Interviewer: The target is a cyclic nucleotide-binding domain-containing protein from Pseudomonadota.

Target sequence: MMMDDLILQTLRNSTLTEELRDAEIEELANIITVHEYKAGEYLLQPGNSMLRNTLMILATGEVEATATLDGEKATLHLLQPGDLAGIITFVGGSAAQISATVVAKTNSKMLLLDRSRLESFLSTNPAIVYYVMRGIVRHVHGIVRRMNMQSVEMSNYIYQQGGRY

Starting nanobody, numbered sequentially along the chain: QVQLVESGGGLVQAGGSLRLSCAASGFTVGDDRMAWYRQAPGKEREWVAAIAAFTDNTKYADSVKGRFTISRDNAKNTVYLQMNSLKPEDTAVYYCYVDVYGRYWGQGTQVTVSA

Computed backbone of the complex, before any changes:
């Protein structure tokens, strides 16, 4: 009962479901589970394939994606409620591997969407599958836009420094 | 430069109405999802309503559904929150939000609903 309210509110506040109607969001909610993570717990790690077919959506708390560069950790992305994790392995097929570490910074609740359960809608309500996949693309587009702006800012900074040499 | 400026907050009696405005600059309203959040004293900021990019699709938190309406006016580059049947528990600072090459918040506008 209370978990159903959390699932629905989280889905409504996500680009994942932006093009779904309320009734379709309710159908999607029926195949989603909630998992709790304590602060410091790993959600995803390179070399661990337990959740490789699962899309994760942050419901409450703070979650950080990091990568190791030359033995040092760097923050790639700080998730907000409604943000997605596990996209690459969820959409990338059997060869895709978890490439970043995702860790709970505080006690956090995640919605978990299994790929095969989503695909079961292909026979009953294929519009759900189509618009969820469009929602993933729209979310990734936001990520790419942020990365492009960061790259432009870094390039401008470097050229100003380099132009003085 | 992306800026969001909220207005229209104030003091209102329970059962009353207010209309909040969020004037946007630095991007085109309608090209990106926009949302309203609120934060009551001593509570965490919570999502209230959102309007999708390119369409009129809207979503609401259960606590406000049926009472609040989010809309936009692309000609004025402005997003609105019409709040009807206000309750004391709607008392909060209301924030406009967009993610356009980064996450941007307005300064907030206070809404106070007296019993």
């Amino acid at each position: 009962m209370m978990m159903d309210d959390l699932i629905l509110q989280t889905l409504r506040n996500s680009t994942l479901t932006e093009e779904l109607r309320d009734a379709e969001i309710e159908e999607l909610a029926n195949i989603i589970t909630v998992h709790e993570y304590k602060a410091g717990e790993y959600l995803l790690q390179p070399g661990n394939s337990m959740l490789r077919n699962t899309l994760m959506i942050l419901a409450t708390g703070e979650v950080e994606a990091t990568a190791t560069l030359d033995g040092e950790k760097a923050t790639l992305h700080l998730l907000q409620p409604g943000d997605l994790a596990g996209i690459i392995t969820f959409v990338g097929g059997s060869a895709a591997q978890i490439s970043a570490t995702v860790v709970a910074k505080t006690n956090s609740k995640m919605l978990l969407l299994d790929r095969s359960r989503l695909e079961s809608f292909l026979s009953t309500n294929p519009a759900i599958v189509y618009y969820v996949m469009r929602g993933i693309v729209r979310h990734v587009h936001g990520i790419v836009r942020r990365m492009n702006m960061q790259s432009v800012e870094m390039s401008n900074y470097i050229y100003q420094q380099g132009g003085r040499y | 430069q992306v800026q969001l400026v909220e207005s229209g907050g104030g003091l209102v009696q329970a059962g009353g109405s207010l209309r909040l405005s969020c004037a946007a600059s630095g991007f085109t309203v309608g090209d990106d999802r926009m949302a309203w959040y609120r934060q009551a004293p001593g509570k965490e900021r919570e999502w209230v309503a959102a309007i999708a990019a390119f369409t009129d699709n809207t979503k609401y938190a259960d606590s406000v559904k049926g009472r609040f309406t989010i809309s936009r006016d692309n000609a004025k580059n402005t997003v609105y929150l019409q709040m009807n049947s206000l309750k004391p528990e709607d008392t909060a600072v209301y924030y406009c939000y967009v993610d356009v090459y980064g996450r941007y918040w307005g300064q907030g506008t206070q809404v106070t609903v007296s019993a």

Designer: All structures and binding outcomes here are computer predictions rather than measurements.

Interviewer: The first step is F54→M/Y101→Q/G102→S. In the binder's CDR2, F54 grazes target R138; in CDR3, Y101 rests against target R145 and M149, and G102 brushes R146. Which binds more strongly, variant or starting design?

Designer: The starting design, by prediction. The variant has no reliable placement on the target. Losing aromatic surface may matter, but the substitutions can't be judged separately.

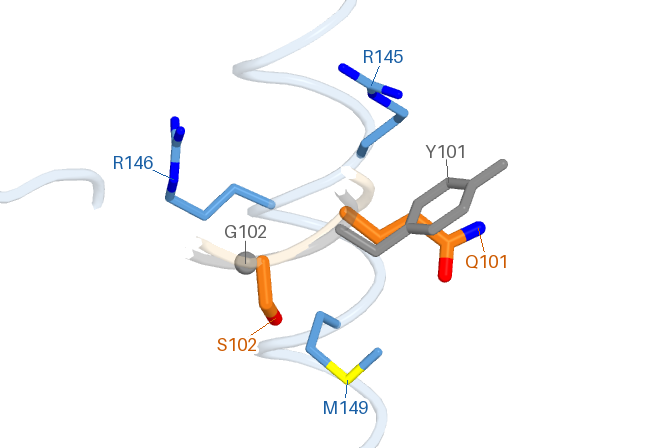
Y101→Q/G102→S near target R145, R146 and M149, with old side chains gray, new ones orange and target residues blue. Dashes in these pictures mark polar contacts in a single prediction; some don't hold up in repeat predictions, and the text doesn't count them.

Interviewer: Next, D32→K/A52→K/A53→Q. In CDR1, D32 forms a salt bridge with target R145; in CDR2, A52 sits against target E18, and A53 skims E18 and R138. Gain, loss or neutral?

Designer: A large predicted loss, with no dependable pose. Putting a positive charge opposite target R145 and enlarging both alanines are plausible causes.

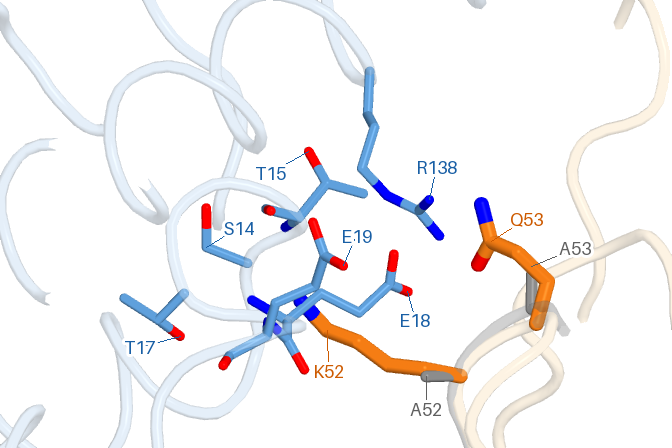
A52→K/A53→Q laid onto the earlier pose, near target E18, E19 and R138.

Interviewer: What about D32→E/V100→W/Y101→F? D32 pairs with target R145, V100 in CDR3 grazes it, and Y101 lies against R145 and M149. Gain, loss or no change?

Designer: A predicted gain, making this the running best. E32 keeps the salt bridge, F101 keeps the packing, and W100 only brushes target R145. Binder D99 gains a backbone hydrogen bond to R145, while binder R33 loses its salt bridge to target E18. The contacts don't single out a cause.

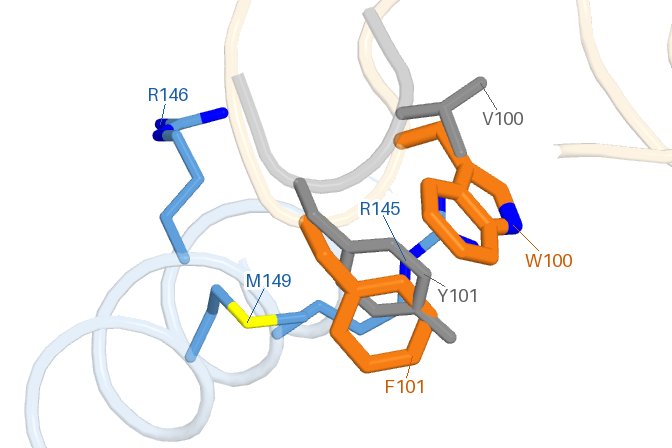
Y101→F/V100→W beside target R145, R146 and M149.

Interviewer: Take A52→N/F101→D/R103→D. A52 touches target E18, and F101 touches R145 and M149. R103, in CDR3, lies against target Q80 and the like-charged R146, and pairs with D83. Would this hurt the binder's grip?

Designer: Yes, predicted binding weakens sharply. N52 hydrogen-bonds to target E18's backbone and D103 to Q80, but D101 retains only M149, and the D83 salt bridge goes. The new bonds apparently can't offset the combined cost.

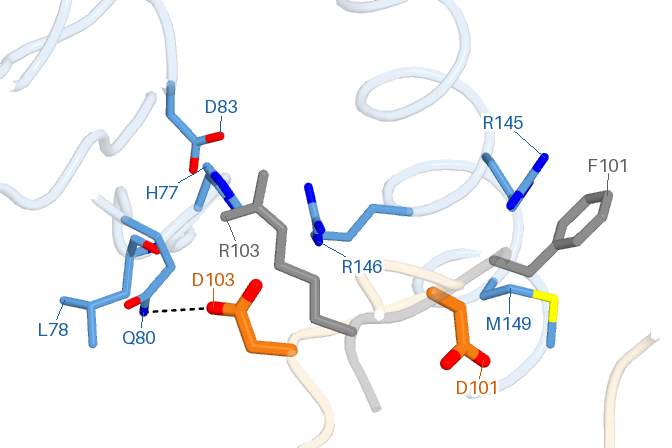
R103→D/F101→D near target Q80, D83, R145, R146 and M149.

Interviewer: Now F101→Y/G102→H/R103→S. F101 meets target R145 and M149, G102 skims R146, and R103 contacts Q80, D83 and R146. How does it rank against the running best?

Designer: The running best is predicted to bind more strongly. Y101 lies against target R146 and M149 and hydrogen-bonds to E153, but H102 finds no steady partner and S103 hardly reaches Q80. Which substitution costs most is unclear.

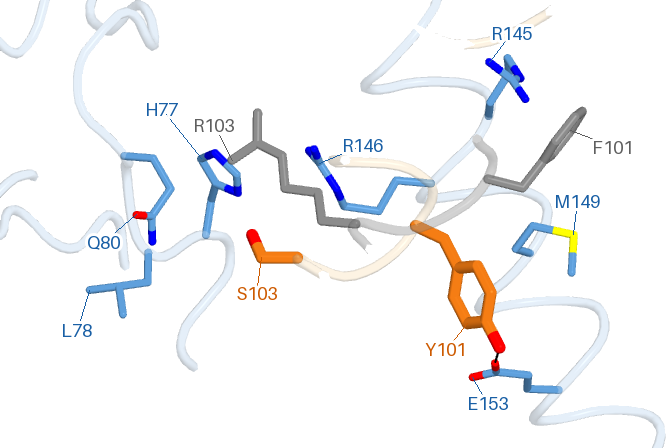
F101→Y/R103→S near target Q80, R146, M149 and E153.

Interviewer: And R103→W alone, replacing the arginine beside target Q80, D83 and R146? Gain, loss or neutral?

Designer: A predicted loss. W103 spreads over target L78, L79 and Q80 without the salt bridge, and binder A53 and D99 lose backbone hydrogen bonds. The bulky ring system may shift the fit.

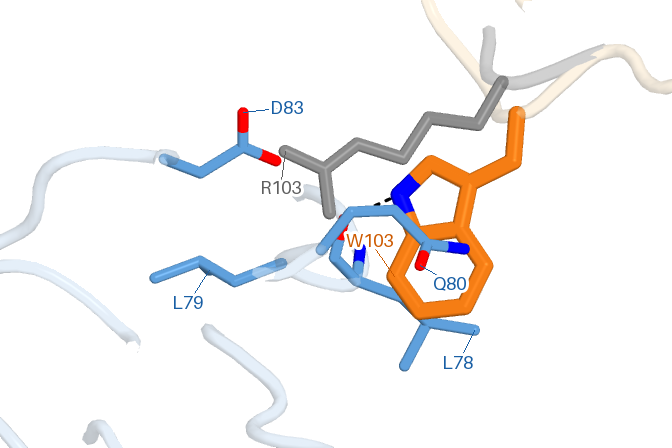
R103→W near target L78, L79, Q80 and D83, with the old binder laid onto the new pose.

Interviewer: Consider A52→L/K59→R/F101→N. A52 touches target E18, and F101 touches R145 and M149. K59, in CDR2, lies against target R12 and I25 and hydrogen-bonds to L20's backbone. What does that do to binding?

Designer: A large predicted loss. L52 still meets target E18. R59 bonds to T17 and L20 but gives up R12 and I25, and N101 keeps only M149. Lost packing may contribute, as may the extra bulk at 52.

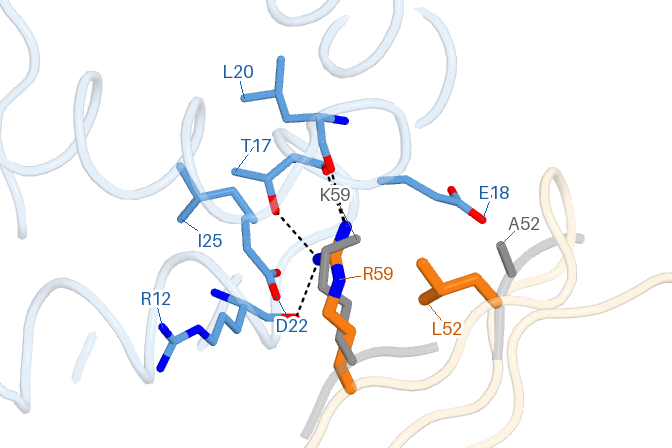
K59→R/A52→L near target R12, T17, E18, L20 and I25.

Interviewer: Would R33→K hurt the grip? This CDR1 arginine hydrogen-bonds to target N13, including its backbone.

Designer: Yes, severely, in the prediction, and no trustworthy pose emerges. Lysine keeps the charge, so arginine's reach and branched hydrogen-bonding tip probably matter.

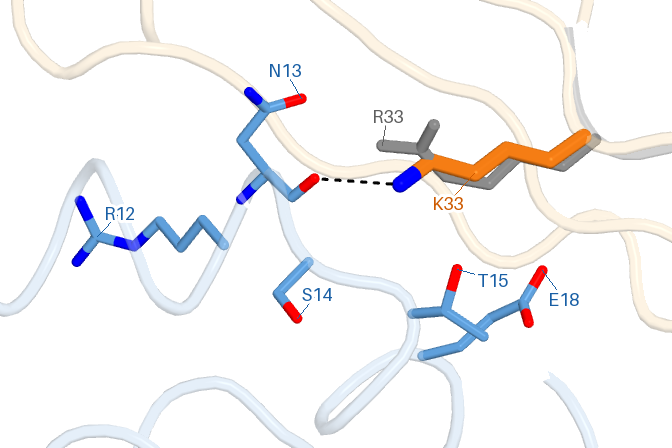
R33→K near target N13 and E18.

Interviewer: Rank K59→Q against the running best. The lysine contacts target R12, I25 and L20's backbone.

Designer: The running best appears stronger in the prediction. Q59 retains only target R12. Glutamine is shorter and uncharged, and seems unable to serve both I25 and the L20 backbone.

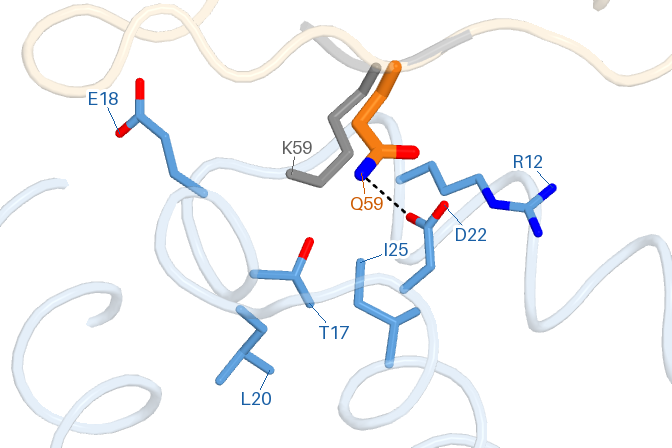
K59→Q near target R12, L20 and I25.

Interviewer: How would you label T55→I? This CDR2 threonine has no steady target contact.

Designer: A predicted gain, and the new running best. I55 settles against target E19, plausibly adding nonpolar contact. Binder R33 regains its salt bridge with target E18, and binder A53 and N57 bond to R138 and E18 respectively. Some bonds to N13 go, so the benefit may involve a broader adjustment.

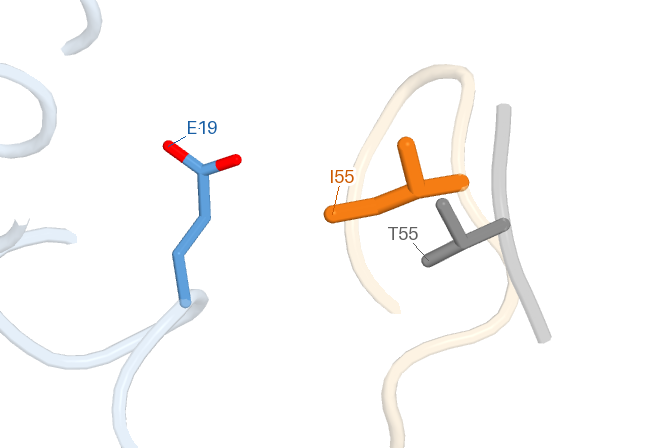
T55→I beside target E19.

Interviewer: Gain, loss or no change from R33→Q? The arginine now hydrogen-bonds to target N13 and pairs with E18.

Designer: A large predicted loss, without a credible pose. Glutamine can hydrogen-bond, but lacks the length and charge that likely let arginine engage both.

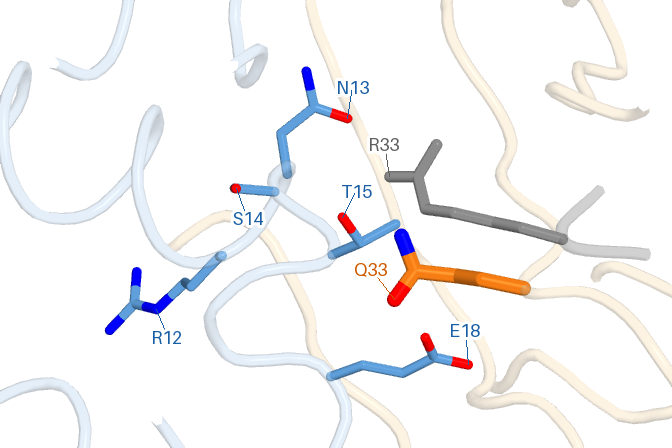
R33→Q near target N13 and E18.

Interviewer: Would K59→I, replacing the lysine against target R12, I25 and L20, weaken the hold?

Designer: Yes, predicted binding falls steeply. I59 touches only target R12, and binder R33 and W47 lose hydrogen bonds to N13. Isoleucine's side chain can't bond to L20, and its branched shape may fit poorly where a slender one sat.

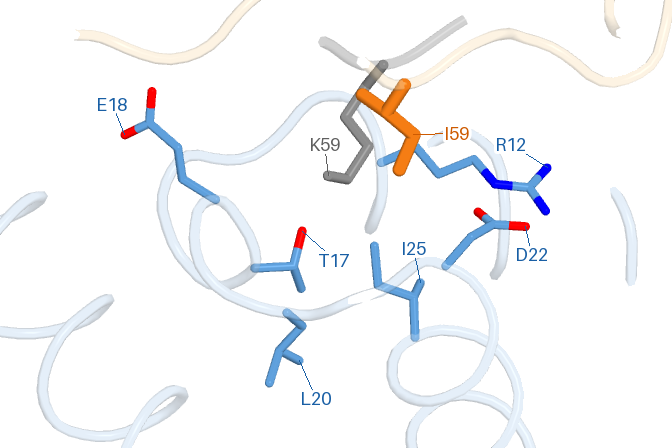
K59→I near target R12, L20 and I25.

Interviewer: R33→Y changes the partner of target N13 and E18. Which binds more strongly, variant or running best?

Designer: The running best, by a wide predicted margin. Y33 still hydrogen-bonds to target N13 and lies against T15 and E18, but forms no salt bridge. Contact with these residues seems insufficient without arginine's charged tip.

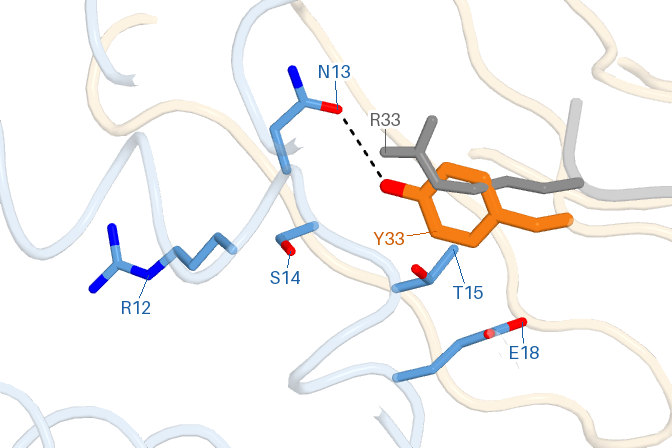
R33→Y near target N13, T15 and E18.

Interviewer: Label R33→H/N57→Y/R103→T. R33 holds target N13 and E18, and N57 in CDR2 bonds to E18's backbone. R103 bonds to target L78's backbone, touches Q80 and pairs with D83.

Designer: A large predicted loss, with no convincing placement. That matches the other replacements of R33, though its share here can't be isolated.

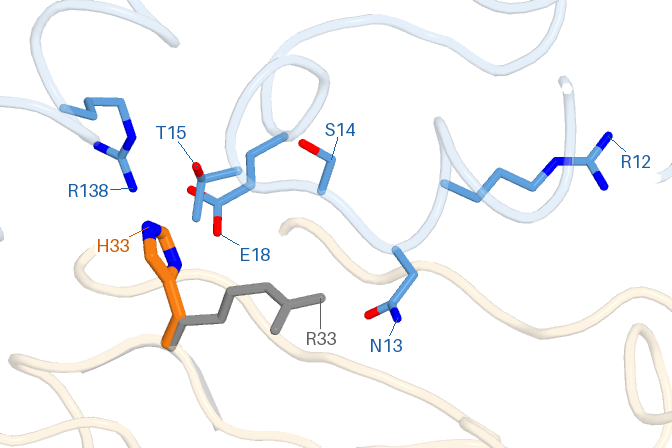
R33→H laid onto the earlier pose, near target N13 and E18.

Interviewer: What follows from A53→I? The alanine makes a backbone hydrogen bond with target R138.

Designer: A predicted loss. That bond disappears, and I53 merely grazes target E18. Binder R33 loses its salt bridge and binder I55 leaves target E19, suggesting that extra bulk displaces the loop.

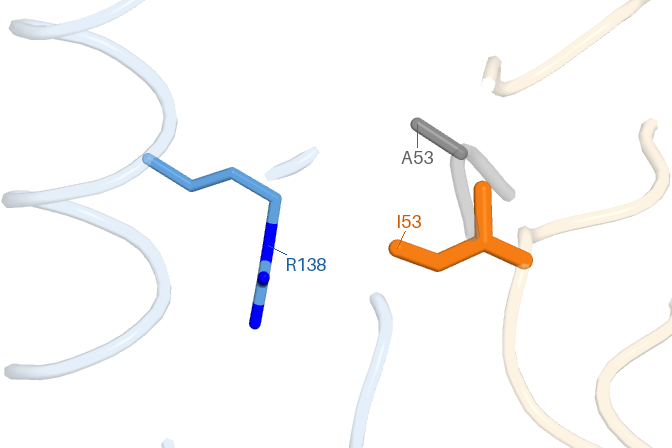
A53→I beside target R138.

Interviewer: Would R103→Y hurt, given the arginine's contacts with target L78, Q80 and D83?

Designer: No, predicted binding holds about steady, and the running best stays. Y103 keeps the bond to target L78's backbone and rests against L78 and Q80. The D83 salt bridge looks dispensable.

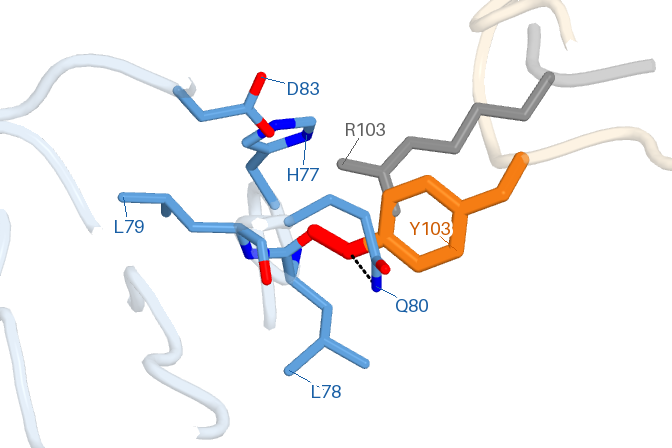
R103→Y near target L78, Q80 and D83.

Interviewer: Rank A52→K, alone this time, against the running best. The alanine sits against target E18.

Designer: The running best is predicted to be far stronger. K52 touches target E18 and bonds to its backbone, but forms no salt bridge. Binder R33 loses its own bridge to E18, and binder A53 and I55 lose their contacts with R138 and E19. Crowding would fit, since every variant with a larger residue here fares badly.

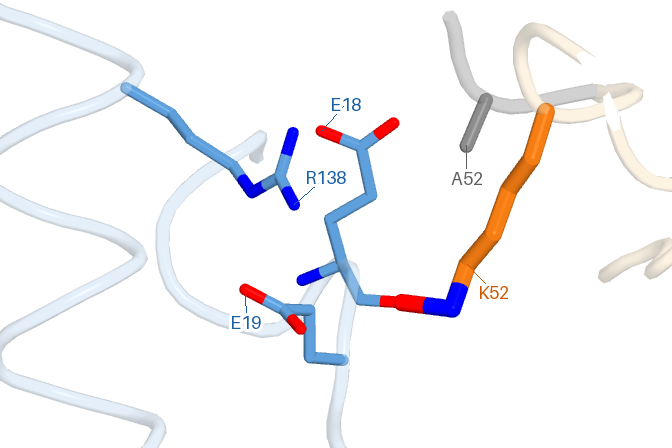
A52→K near target E18, E19 and R138.

Interviewer: Gain, loss or neutral for R103→A, again replacing the arginine by target L78, Q80 and D83?

Designer: A predicted gain, and it becomes the running best. A103 simply touches target Q80. Binder E32 gains a salt bridge to target R146 as binder D99 loses one, and binder F54 meets R145. A small residue may let the interface settle differently. Size alone doesn't explain it, though: tyrosine is tolerated, and serine and threonine appear only in losing combinations.

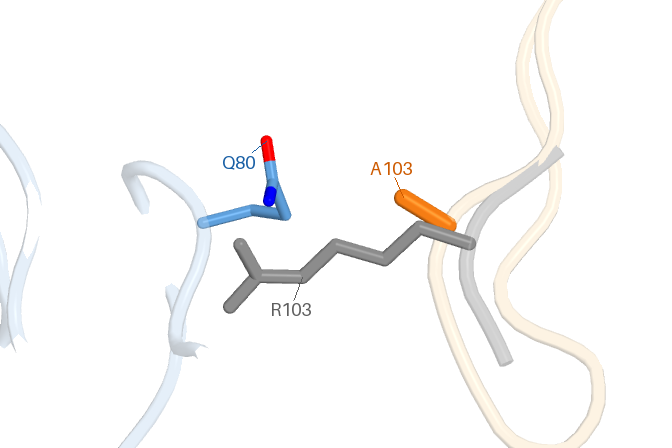
R103→A beside target Q80, with the old binder laid onto the new pose.

Interviewer: Which design is best overall?

Designer: The one carrying D32→E/T55→I/V100→W/Y101→F/R103→A. It is predicted to bind far better than the start, with a confidently modelled interface.

Final sequence: QVQLVESGGGLVQAGGSLRLSCAASGFTVGDERMAWYRQAPGKEREWVAAIAAFIDNTKYADSVKGRFTISRDNAKNTVYLQMNSLKPEDTAVYYCYVDWFGAYWGQGTQVTVSA

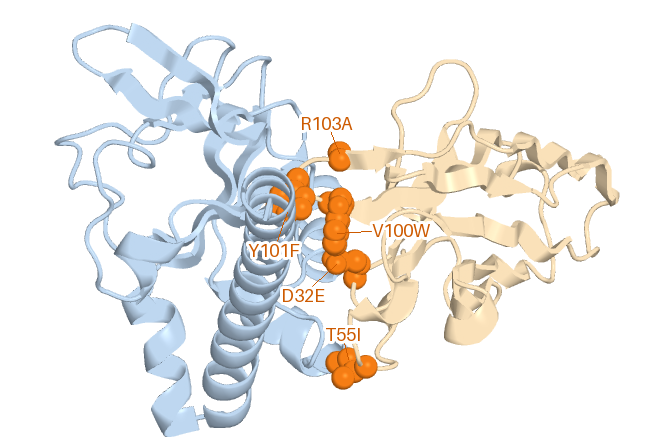
The final complex, with the target pale blue, the binder pale orange and side chains that differ from the start as orange spheres.

Interviewer: What does this target want from a binder?

Designer: Around target N13 and E18, the predictions favor arginine at binder position 33, with small alanines at 52 and 53. They favor lysine at 59, lying along target R12 and I25 and bonding to the backbone nearby. The binder's framework supports this patch: Y37 and W47 contact target N13, while D62 and K65 pair with target R12 and D22.

Along the target helix running through R138 to Q150, they favor an acid at 32, facing R145 and R146, with hydrophobic side chains around it. In the final model, binder F54 meets target H141 and R145, I55 meets R138, W100 meets R146 and M149, and F101 meets R146 and Q150. Of these, only I55 is tested alone. At 103, alanine against target Q80 does best.

The predictions argue against replacing R33 or K59, enlarging 52 or 53, and putting tryptophan at 103. A positive charge at 32 and smaller polar residues at 101 also look unfavorable, though that evidence comes only from combined substitutions.